# Designing an antibody Fv against the metal binding domain of Ada from Chitinophaga

Target sequence: MWYHRDLHWLQLGRLIHQEKITLGGNQSLKIYGTLSCYSGKRMKNANRVFFADEAEAIRNGYRPCAHCRRAAYLNWKLIAGSK

Starting Fv: VH: EVQLVESGGGLIQPGGSLRLSCVVSGFTVSDKMMSWIRQAPGKGLEWVSVIFPWGSSYYADSVKGRFTISRDSSQNTLYLQMNSLRAEDTAVYYCARYIIGPEAWGQGTLVTVSS VL: DIQMTQSPSPLSASVGDRVTITCQASQDVSNELNWYQQKPGKAPKLLIHDATSLQAGVPSRFSGSGSGTDFTFTISSLQPEDIATYYCQQASGNSVTFGGGTKVEIK

Predicted complex (target, then binder):
Amino acid sequence: MWYHRDLHWLQLGRLIHQEKITLGGNQSLKIYGTLSCYSGKRMKNANRVFFADEAEAIRNGYRPCAHCRRAAYLNWKLIAGSK
Amino acid sequence: EVQLVESGGGLIQPGGSLRLSCVVSGFTVSDKMMSWIRQAPGKGLEWVSVIFPWGSSYYADSVKGRFTISRDSSQNTLYLQMNSLRAEDTAVYYCARYIIGPEAWGQGTLVTVSS
Amino acid sequence: DIQMTQSPSPLSASVGDRVTITCQASQDVSNELNWYQQKPGKAPKLLIHDATSLQAGVPSRFSGSGSGTDFTFTISSLQPEDIATYYCQQASGNSVTFGGGTKVEIK
């Protein structure tokens, strides 16, 4: 997991190119989504985190975004509801 | 096929404002890092700005506070809003897809800042 | 900012010659250096990324080498269509900077 606040933008661009970062997250809300997600547009850098993949986001306790990861969110909601 | 087409250049007085557009086809403008690069007449290349898929933007010191990079995903268009223009901003402005540097470039649009 | 110094500029050569262009960074940029070709009246085209890696579709006569502060771009056998200005570009510092360019002309 990477913290946006710890990355220079040139480093961040390279990690995205190398596919070492494929997803973003909101640290306060524990929500992950795509890097182009509209909801991430208003997020401050101090609150943004990055993940290599969905498995890493889940391991860190993040749930899928209801907008840009709709199918994953509906599945997560079913599993969370059964607990 | 990737294409980038800049427009909106022209002659403007110092202190004026101008908005450049870059219409993108062959990929979605918000899925990639996008950049503006400029070239003063007879001079070399100067990086101006970059925008990330989530909207975070970064600028060269020479334009910071005066220029704003943005985009409209519904029109697949990248923008550069240029305010408080100076003579030294005179250049051909290129938009480019940025991966590890500018890699797919438009043909450029000329901005001339002169009294 | 990291300053990039290119040499020679300009450069004249004959068709078939080996052409060598150097780029020197004011600070260590690792392998984070790219090479571009700009033909007259055209936008730049990325040829080589990360010092040595050819972009897809770029002819094999183009090559790059070096790391740290000293980088070399080579055209093994100059062709008429290679008349252009060549730029190095670093992406390692707090900003992106280009070299001043090397104009390659045919004798």

All structures here, and all gains, losses and neutral effects, are computational estimates rather than measurements.

## Step 1: L:E32Y/L:S95N

In CDR-L1, L:E32 lay against target R14 and formed a salt bridge with it, while L:S95 in CDR-L3 grazed L10. (H: and L: mark the heavy and light chains, each numbered sequentially; residues without a prefix are the target's.)

The pair was computed to be favorable and became the running best. L:Y32 still packed on R14, L:N95 remained marginal, and H:R71 came near the like-charged K41. An aromatic face can suit arginine, particularly with L:D50 still supplying a counter-charge, but neither mutation was tested alone.

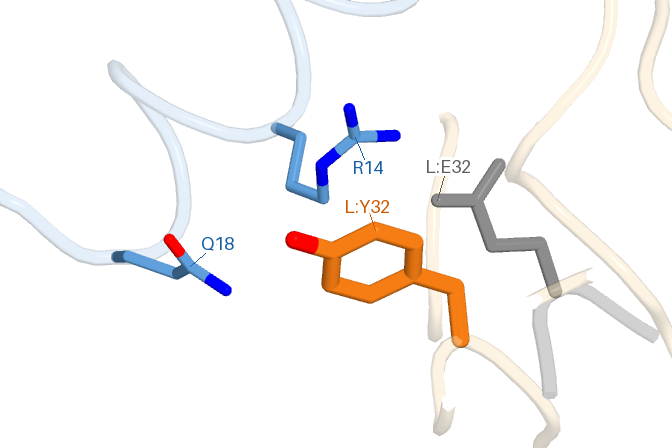
L:E32Y with target R14 and Q18, showing the old side chain in gray, the new one in orange and target residues in blue. The close-ups each come from a single predicted structure, whose polar contacts are dashed; the text follows the consensus of the predictions, so the two can differ.

## Step 2: H:G101L

H:G101 in CDR-H3 made only faint contact with H17. With leucine there, predicted binding was essentially unchanged, and the running best stayed. The new side chain packed on H17, and H:R71 was no longer near K41. There was apparently room for bulk, though filling it with leucine brought no clear benefit.

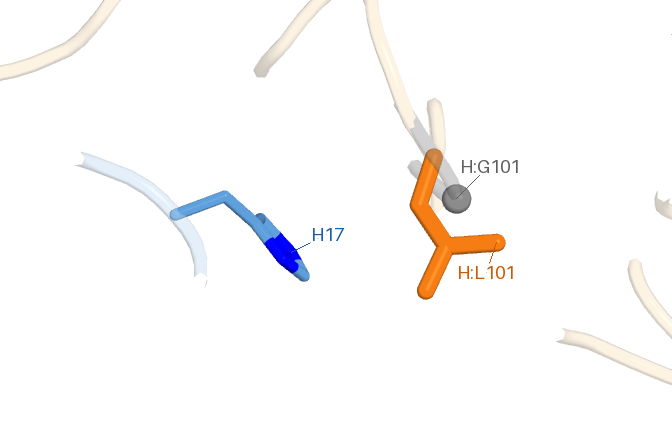
H:G101L with target H17.

## Step 3: H:Y58R

H:Y58 in CDR-H2 packed on W9. Arginine was predicted to be damaging and was not kept. It still lay against W9, but neighboring H:F52 lost its contact with G13. A flexible, charged side chain may be a poor fit at the edge of this hydrophobic cluster.

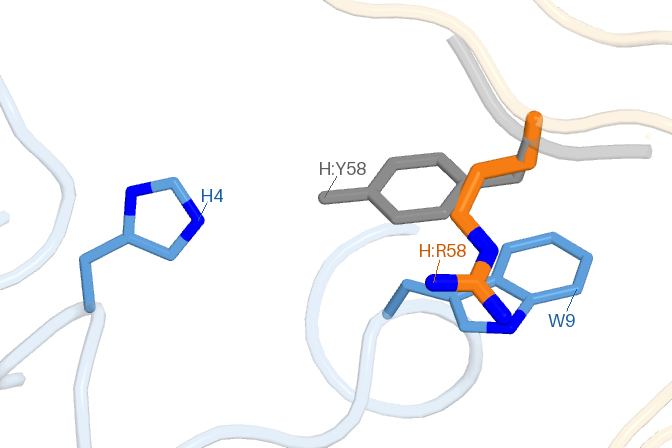
H:Y58R with target H4 and W9.

## Step 4: H:W54G

H:W54 in CDR-H2 packed against H4, L12, I16, L35, R48 and F50, and its backbone hydrogen-bonded to that of L35. Predicted binding fell sharply with glycine, and the mutation was dropped.

H:G54 made only a backbone hydrogen bond to S39, and the bond between H:D31 and S36 also disappeared. Removing the indole probably left a largely hydrophobic pocket empty.

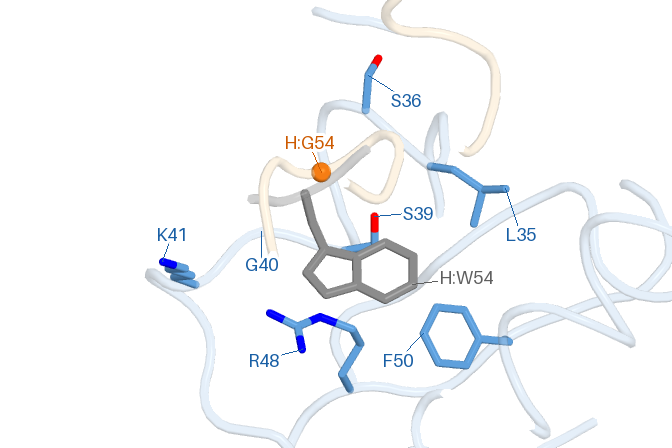
H:W54G with target L35, S36, S39, G40, K41, R48 and F50.

## Step 5: L:S92T/L:G93D

These CDR-L3 residues sat at the fringe, L:S92 brushing L10 and R14, and L:G93 brushing H8 and L10. The double mutation was computed to be unfavorable and was discarded. Both replacements only skimmed H8 and L10, with the aspartate also reaching Q11. Such slight contacts do not explain the loss, although replacing glycine could have strained the loop.

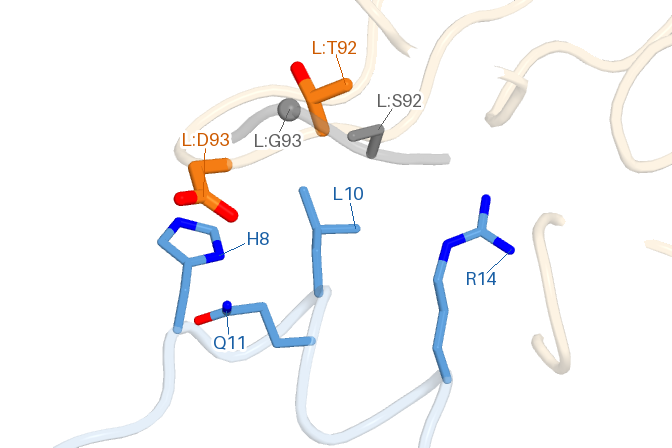
L:S92T and L:G93D with target H8, L10, Q11 and R14.

## Step 6: H:F52W

H:F52 in CDR-H2 rested on W9, L12, G13 and I16, along one face of a target helix. Tryptophan was predicted to be severely damaging and was rejected. The complex could not be modelled with confidence, so there were no reliable new contacts to read. Possibly the larger ring did not fit a space that phenylalanine already filled.

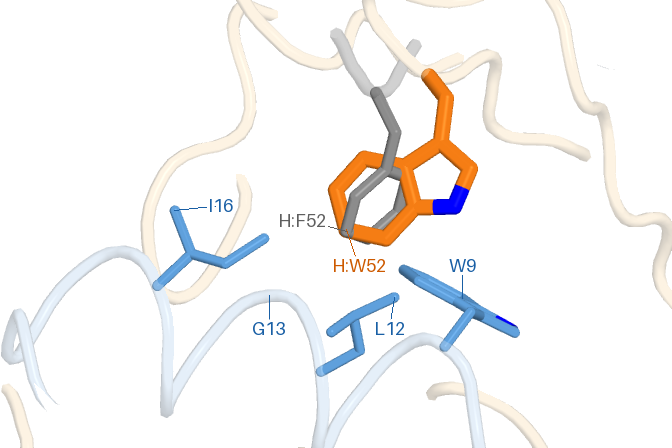
H:F52W with target W9, L12, G13 and I16.

## Step 7: H:I99V/H:G101Y

Within CDR-H3, H:I99 packed on W9 and H:G101 scarcely reached H17. Predicted binding improved, making this the new running best.

H:V99 kept the W9 contact, H:Y101 packed on H17, and H:R71 was no longer close to K41. Leucine at H:101 had also reached H17 and relieved that charge pairing, to no benefit. Any advantage might therefore have come from the aromatic ring, the smaller residue at H:99, or both.

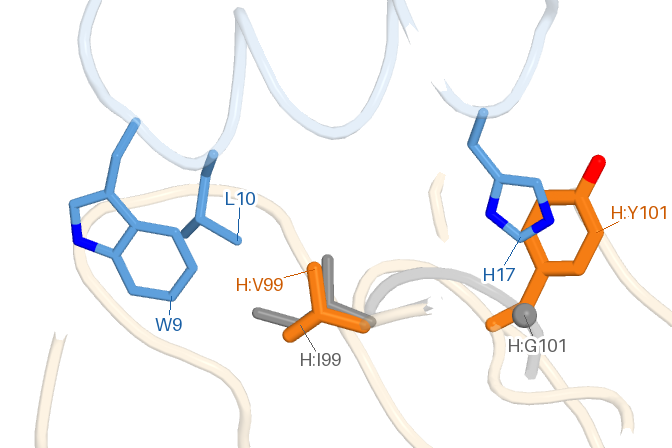
H:I99V and H:G101Y with target W9, L10 and H17.

## Step 8: H:I100V

H:I100, between the residues just changed, packed on L10, G13 and R14. Shortening it to valine was predicted to be advantageous, and the mutation was carried forward. H:V100 packed on R14 and H17 instead. Since this was the only mutation, the gain belonged to it, perhaps because losing a carbon let the loop sit more comfortably against the helix.

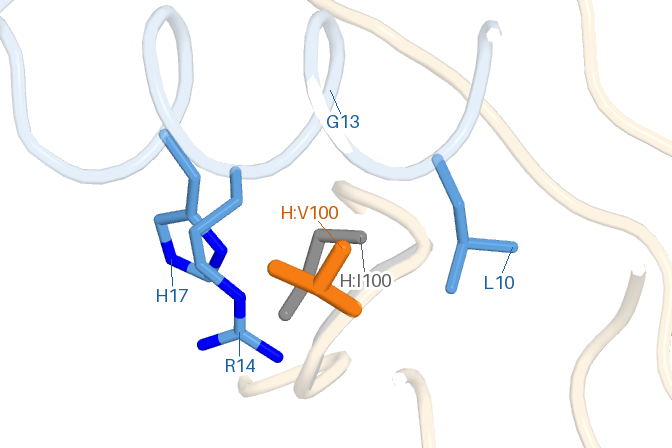
H:I100V with target L10, G13, R14 and H17.

## Step 9: H:M33N/L:D50L

H:M33 in CDR-H1 covered G13, I16 and H17, and L:D50 in CDR-L2 formed a salt bridge with R14. This combination was computed to be strongly unfavorable, so the running best stood.

H:N33 barely reached G13 and I16, while L:L50 only grazed Q18. H:V100 traded H17 for G13, and H:D31 lost its bond to S36. Nonpolar packing and a charge pair vanished together, and either could have driven the drop.

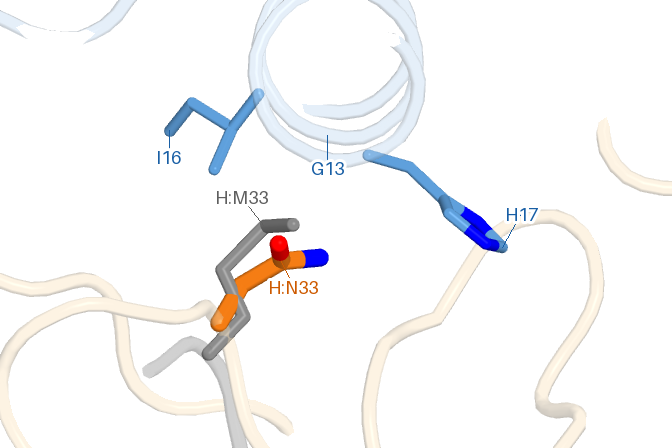
H:M33N with target G13, I16 and H17.

## Step 10: H:Y101H/L:A91I

H:Y101 lay on H17, and the backbone of L:A91 in CDR-L3 hydrogen-bonded to R14. Predicted binding was greatly reduced, and neither mutation was kept.

Locally the contacts looked richer: H:H101 added a hydrogen bond to H17, and L:I91 packed on R14 while keeping its backbone bond. However, the L:D50 salt bridge broke and H:M33 lost H17. The bulkier isoleucine may have crowded R14, though the histidine could also have contributed.

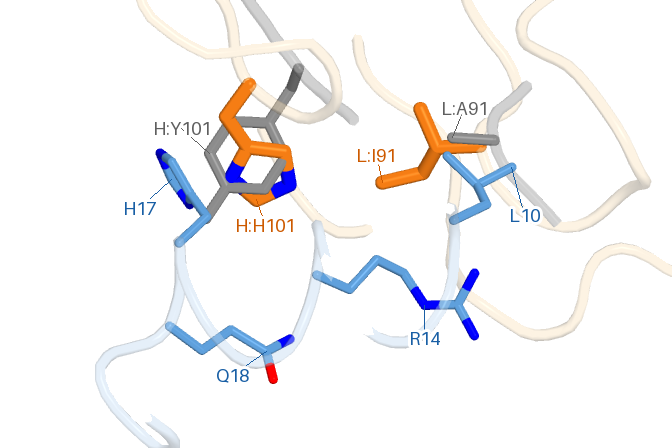
H:Y101H and L:A91I with target L10, R14, H17 and Q18.

## Step 11: H:V50D/L:S92R

H:V50 in CDR-H2 packed on W9, whereas L:S92 just brushed L10. The pair was predicted to be highly damaging and was set aside. H:D50 still lay against W9, L:R92 stayed peripheral, and H:V100 lost H17. Burying a carboxylate beside the tryptophan seems the likelier cost, but the two mutations were not separated.

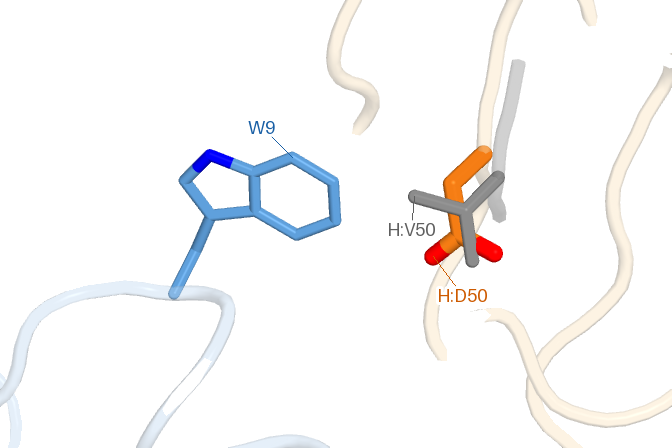
H:V50D with target W9.

## Step 12: H:V100A/L:G93D

H:V100 contacted R14 and H17, and L:G93 lightly touched H8 and L10. Together the mutations reduced predicted binding, leaving the running best in place.

H:A100 kept R14 but lost H17, L:D93 had no consistent target contact, and L:V96 gained packing on L10. Alanine may have been too small, although L:G93D had also been part of the unfavorable pair in step 5.

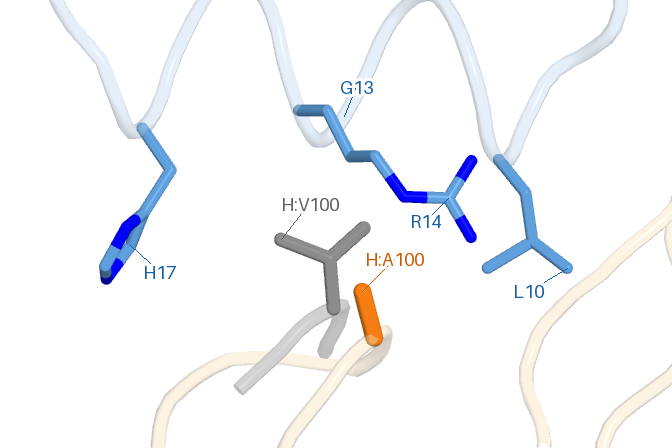
H:V100A with target L10, G13, R14 and H17.

## Step 13: H:Y98N/L:A91L

H:Y98 in CDR-H3 packed on H17, while L:A91 made its backbone bond to R14. The result was computed to be unfavorable and was not adopted.

H:N98 swapped packing for a hydrogen bond to H17, and L:L91 kept the backbone bond while packing on L10. As in step 10, the L:D50 salt bridge and the H:M33 contact with H17 disappeared. That hinted at limited room around L:91, though both steps also removed a tyrosine from H17.

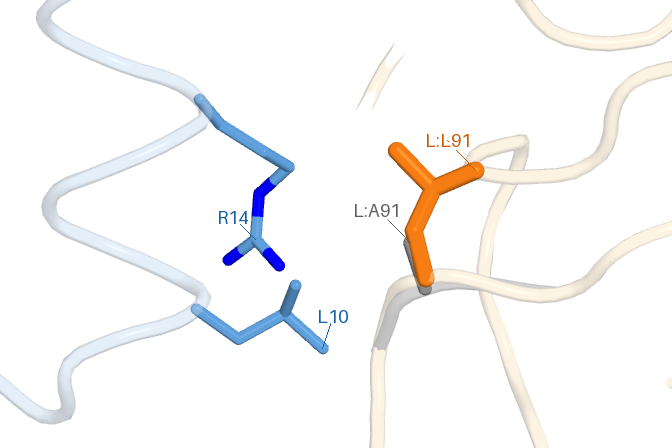
L:A91L with target L10 and R14.

## Step 14: H:Y58I

H:Y58 still rested on W9. Isoleucine was predicted to be tolerated, with no clear gain, so the running best kept tyrosine. H:I58 packed on W9, and L:N94 gained a backbone hydrogen bond to that residue, while H:M33 lost H17 and H:F52 lost G13. An aromatic ring thus appeared dispensable here. Since arginine had also cost the G13 contact, that loss alone probably did not explain step 3.

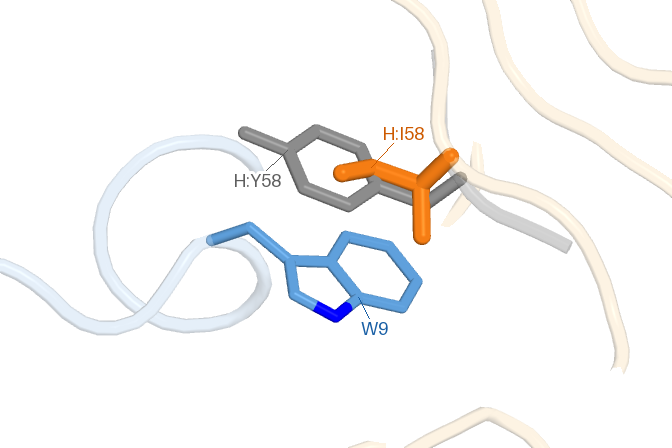
H:Y58I with target W9.

## Step 15: H:Y101R/L:V96P

H:Y101 packed on H17, and L:V96 in CDR-L3 only skimmed L10. Predicted binding declined, and the pair was dropped.

H:R101 both packed on H17 and hydrogen-bonded to it, and L:P96 packed on W9 and L10, but the L:D50 salt bridge was lost. An added positive charge might have disturbed the surroundings of R14, or proline might have reshaped its loop.

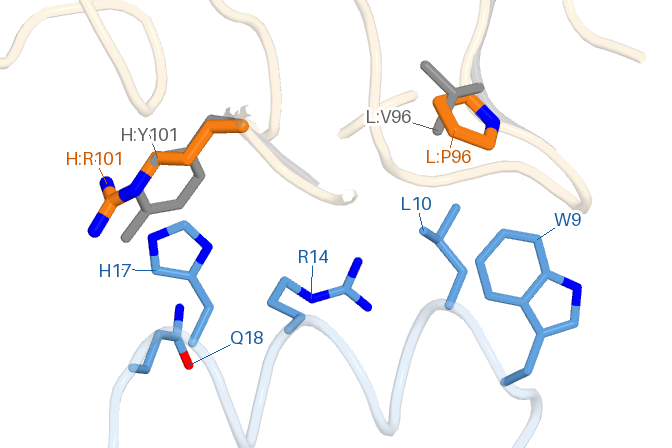
H:Y101R and L:V96P with target W9, L10, R14, H17 and Q18.

## Step 16: H:W54Q

H:W54 occupied the pocket lined by H4, L12, I16, L35, R48 and F50. Glutamine was computed to be very unfavorable and was rejected.

H:Q54 made a backbone hydrogen bond to L35 but packed only on R48, and the L:D50 salt bridge was lost as well. As with glycine, a hydrogen bond apparently could not replace the broad surface of the indole.

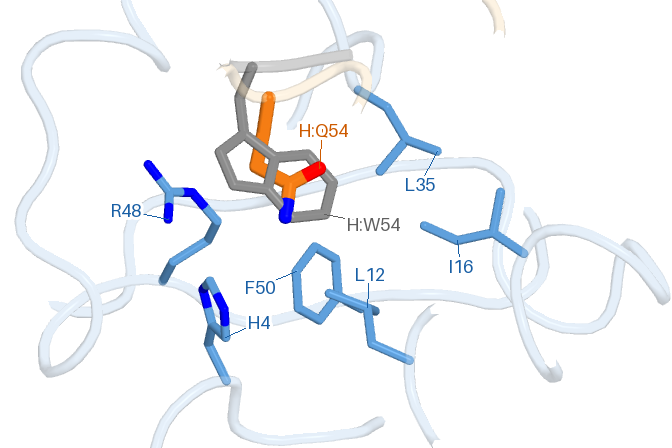
H:W54Q with target H4, L12, I16, L35, R48 and F50.

## Step 17: H:Y58M/H:Y101R

These tyrosines packed on W9 and H17, respectively. Replacing both was predicted to be damaging, and the running best was retained.

H:M58 and H:R101 kept the same partners, but H:F52 lost G13 and the L:D50 salt bridge broke again. Because isoleucine had been tolerated at H:58 and H:Y101R had also featured in step 15, arginine was the stronger suspect, though it was never tested alone.

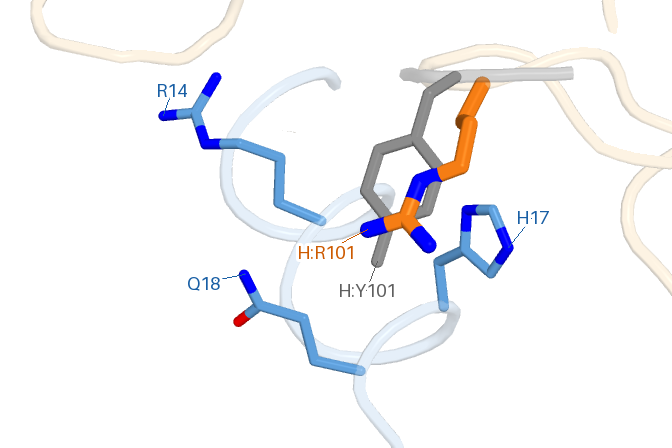
H:Y101R with target R14, H17 and Q18.

## Step 18: H:F52G/L:Y32D

H:F52 lay across W9, L12, G13 and I16, and L:Y32 packed on R14. Predicted binding dropped steeply, and the pair was discarded.

H:G52 had no stable contact with the target. H:M33 and H:V100 lost H17, and H:P53 lost S36. A new salt bridge from L:D32 to R14 and a hydrogen bond from H:Y101 to H17 did not compensate. Losing the phenyl ring probably loosened the interface, although losing the tyrosine may have added to the cost.

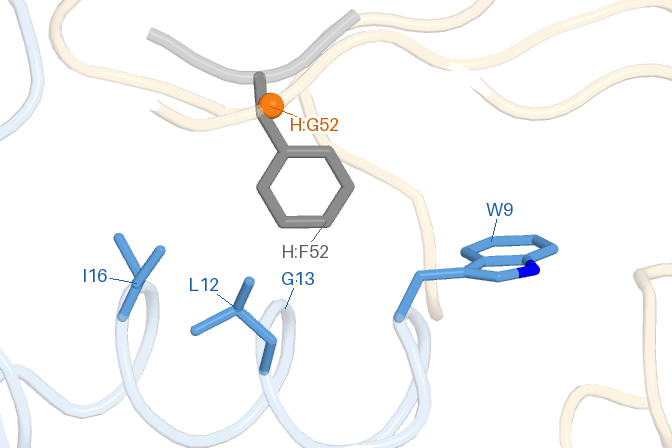
H:F52G with target W9, L12, G13 and I16.

## The final design

The overall best came from step 8 and carried H:I99V/H:I100V/H:G101Y/L:E32Y/L:S95N. Its predicted binding was much improved over the start, and its interface was modelled with confidence.

Final Fv: VH: EVQLVESGGGLIQPGGSLRLSCVVSGFTVSDKMMSWIRQAPGKGLEWVSVIFPWGSSYYADSVKGRFTISRDSSQNTLYLQMNSLRAEDTAVYYCARYVVYPEAWGQGTLVTVSS VL: DIQMTQSPSPLSASVGDRVTITCQASQDVSNYLNWYQQKPGKAPKLLIHDATSLQAGVPSRFSGSGSGTDFTFTISSLQPEDIATYYCQQASGNNVTFGGGTKVEIK

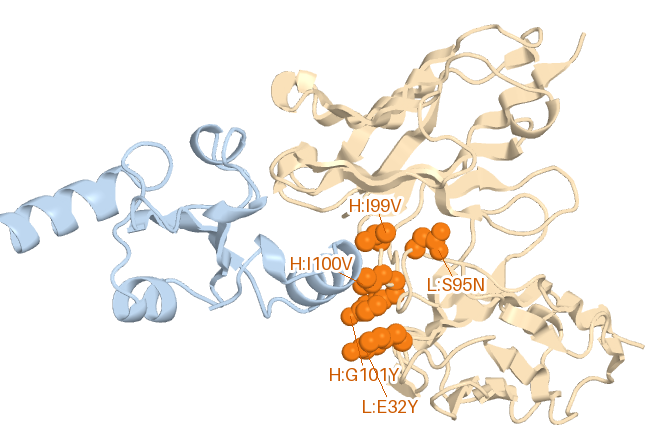
The whole final complex, with the target in pale blue, the binder in pale orange and side chains that differ from the start as orange spheres.

## What this target wants from a binder

Above all, the predictions favored keeping the aromatic core of CDR-H2. Tryptophan at H:54 filled the pocket around L12, I16, L35 and F50, where glycine and glutamine were both costly. Phenylalanine at H:52 appeared to be the size that suited the helix face around G13, with H:M33 packing alongside it.

Around W9, the favored side chains were uncharged and largely nonpolar: H:W47, H:V50, H:V99, and tyrosine or isoleucine at H:58. Near H17, the preferred arrangement was a compact valine at H:100 with tyrosines at H:98 and H:101. R14 was best served by an aromatic at L:32, an acid at L:50 and a small residue at L:91, though that evidence came from paired mutations.

The predictions argued against placing charges beside W9 or shrinking the core aromatics, and more tentatively against enlarging L:91, putting aspartate at L:93 or putting arginine at H:101. New hydrogen bonds repeatedly failed to make up for lost packing or a broken salt bridge to R14.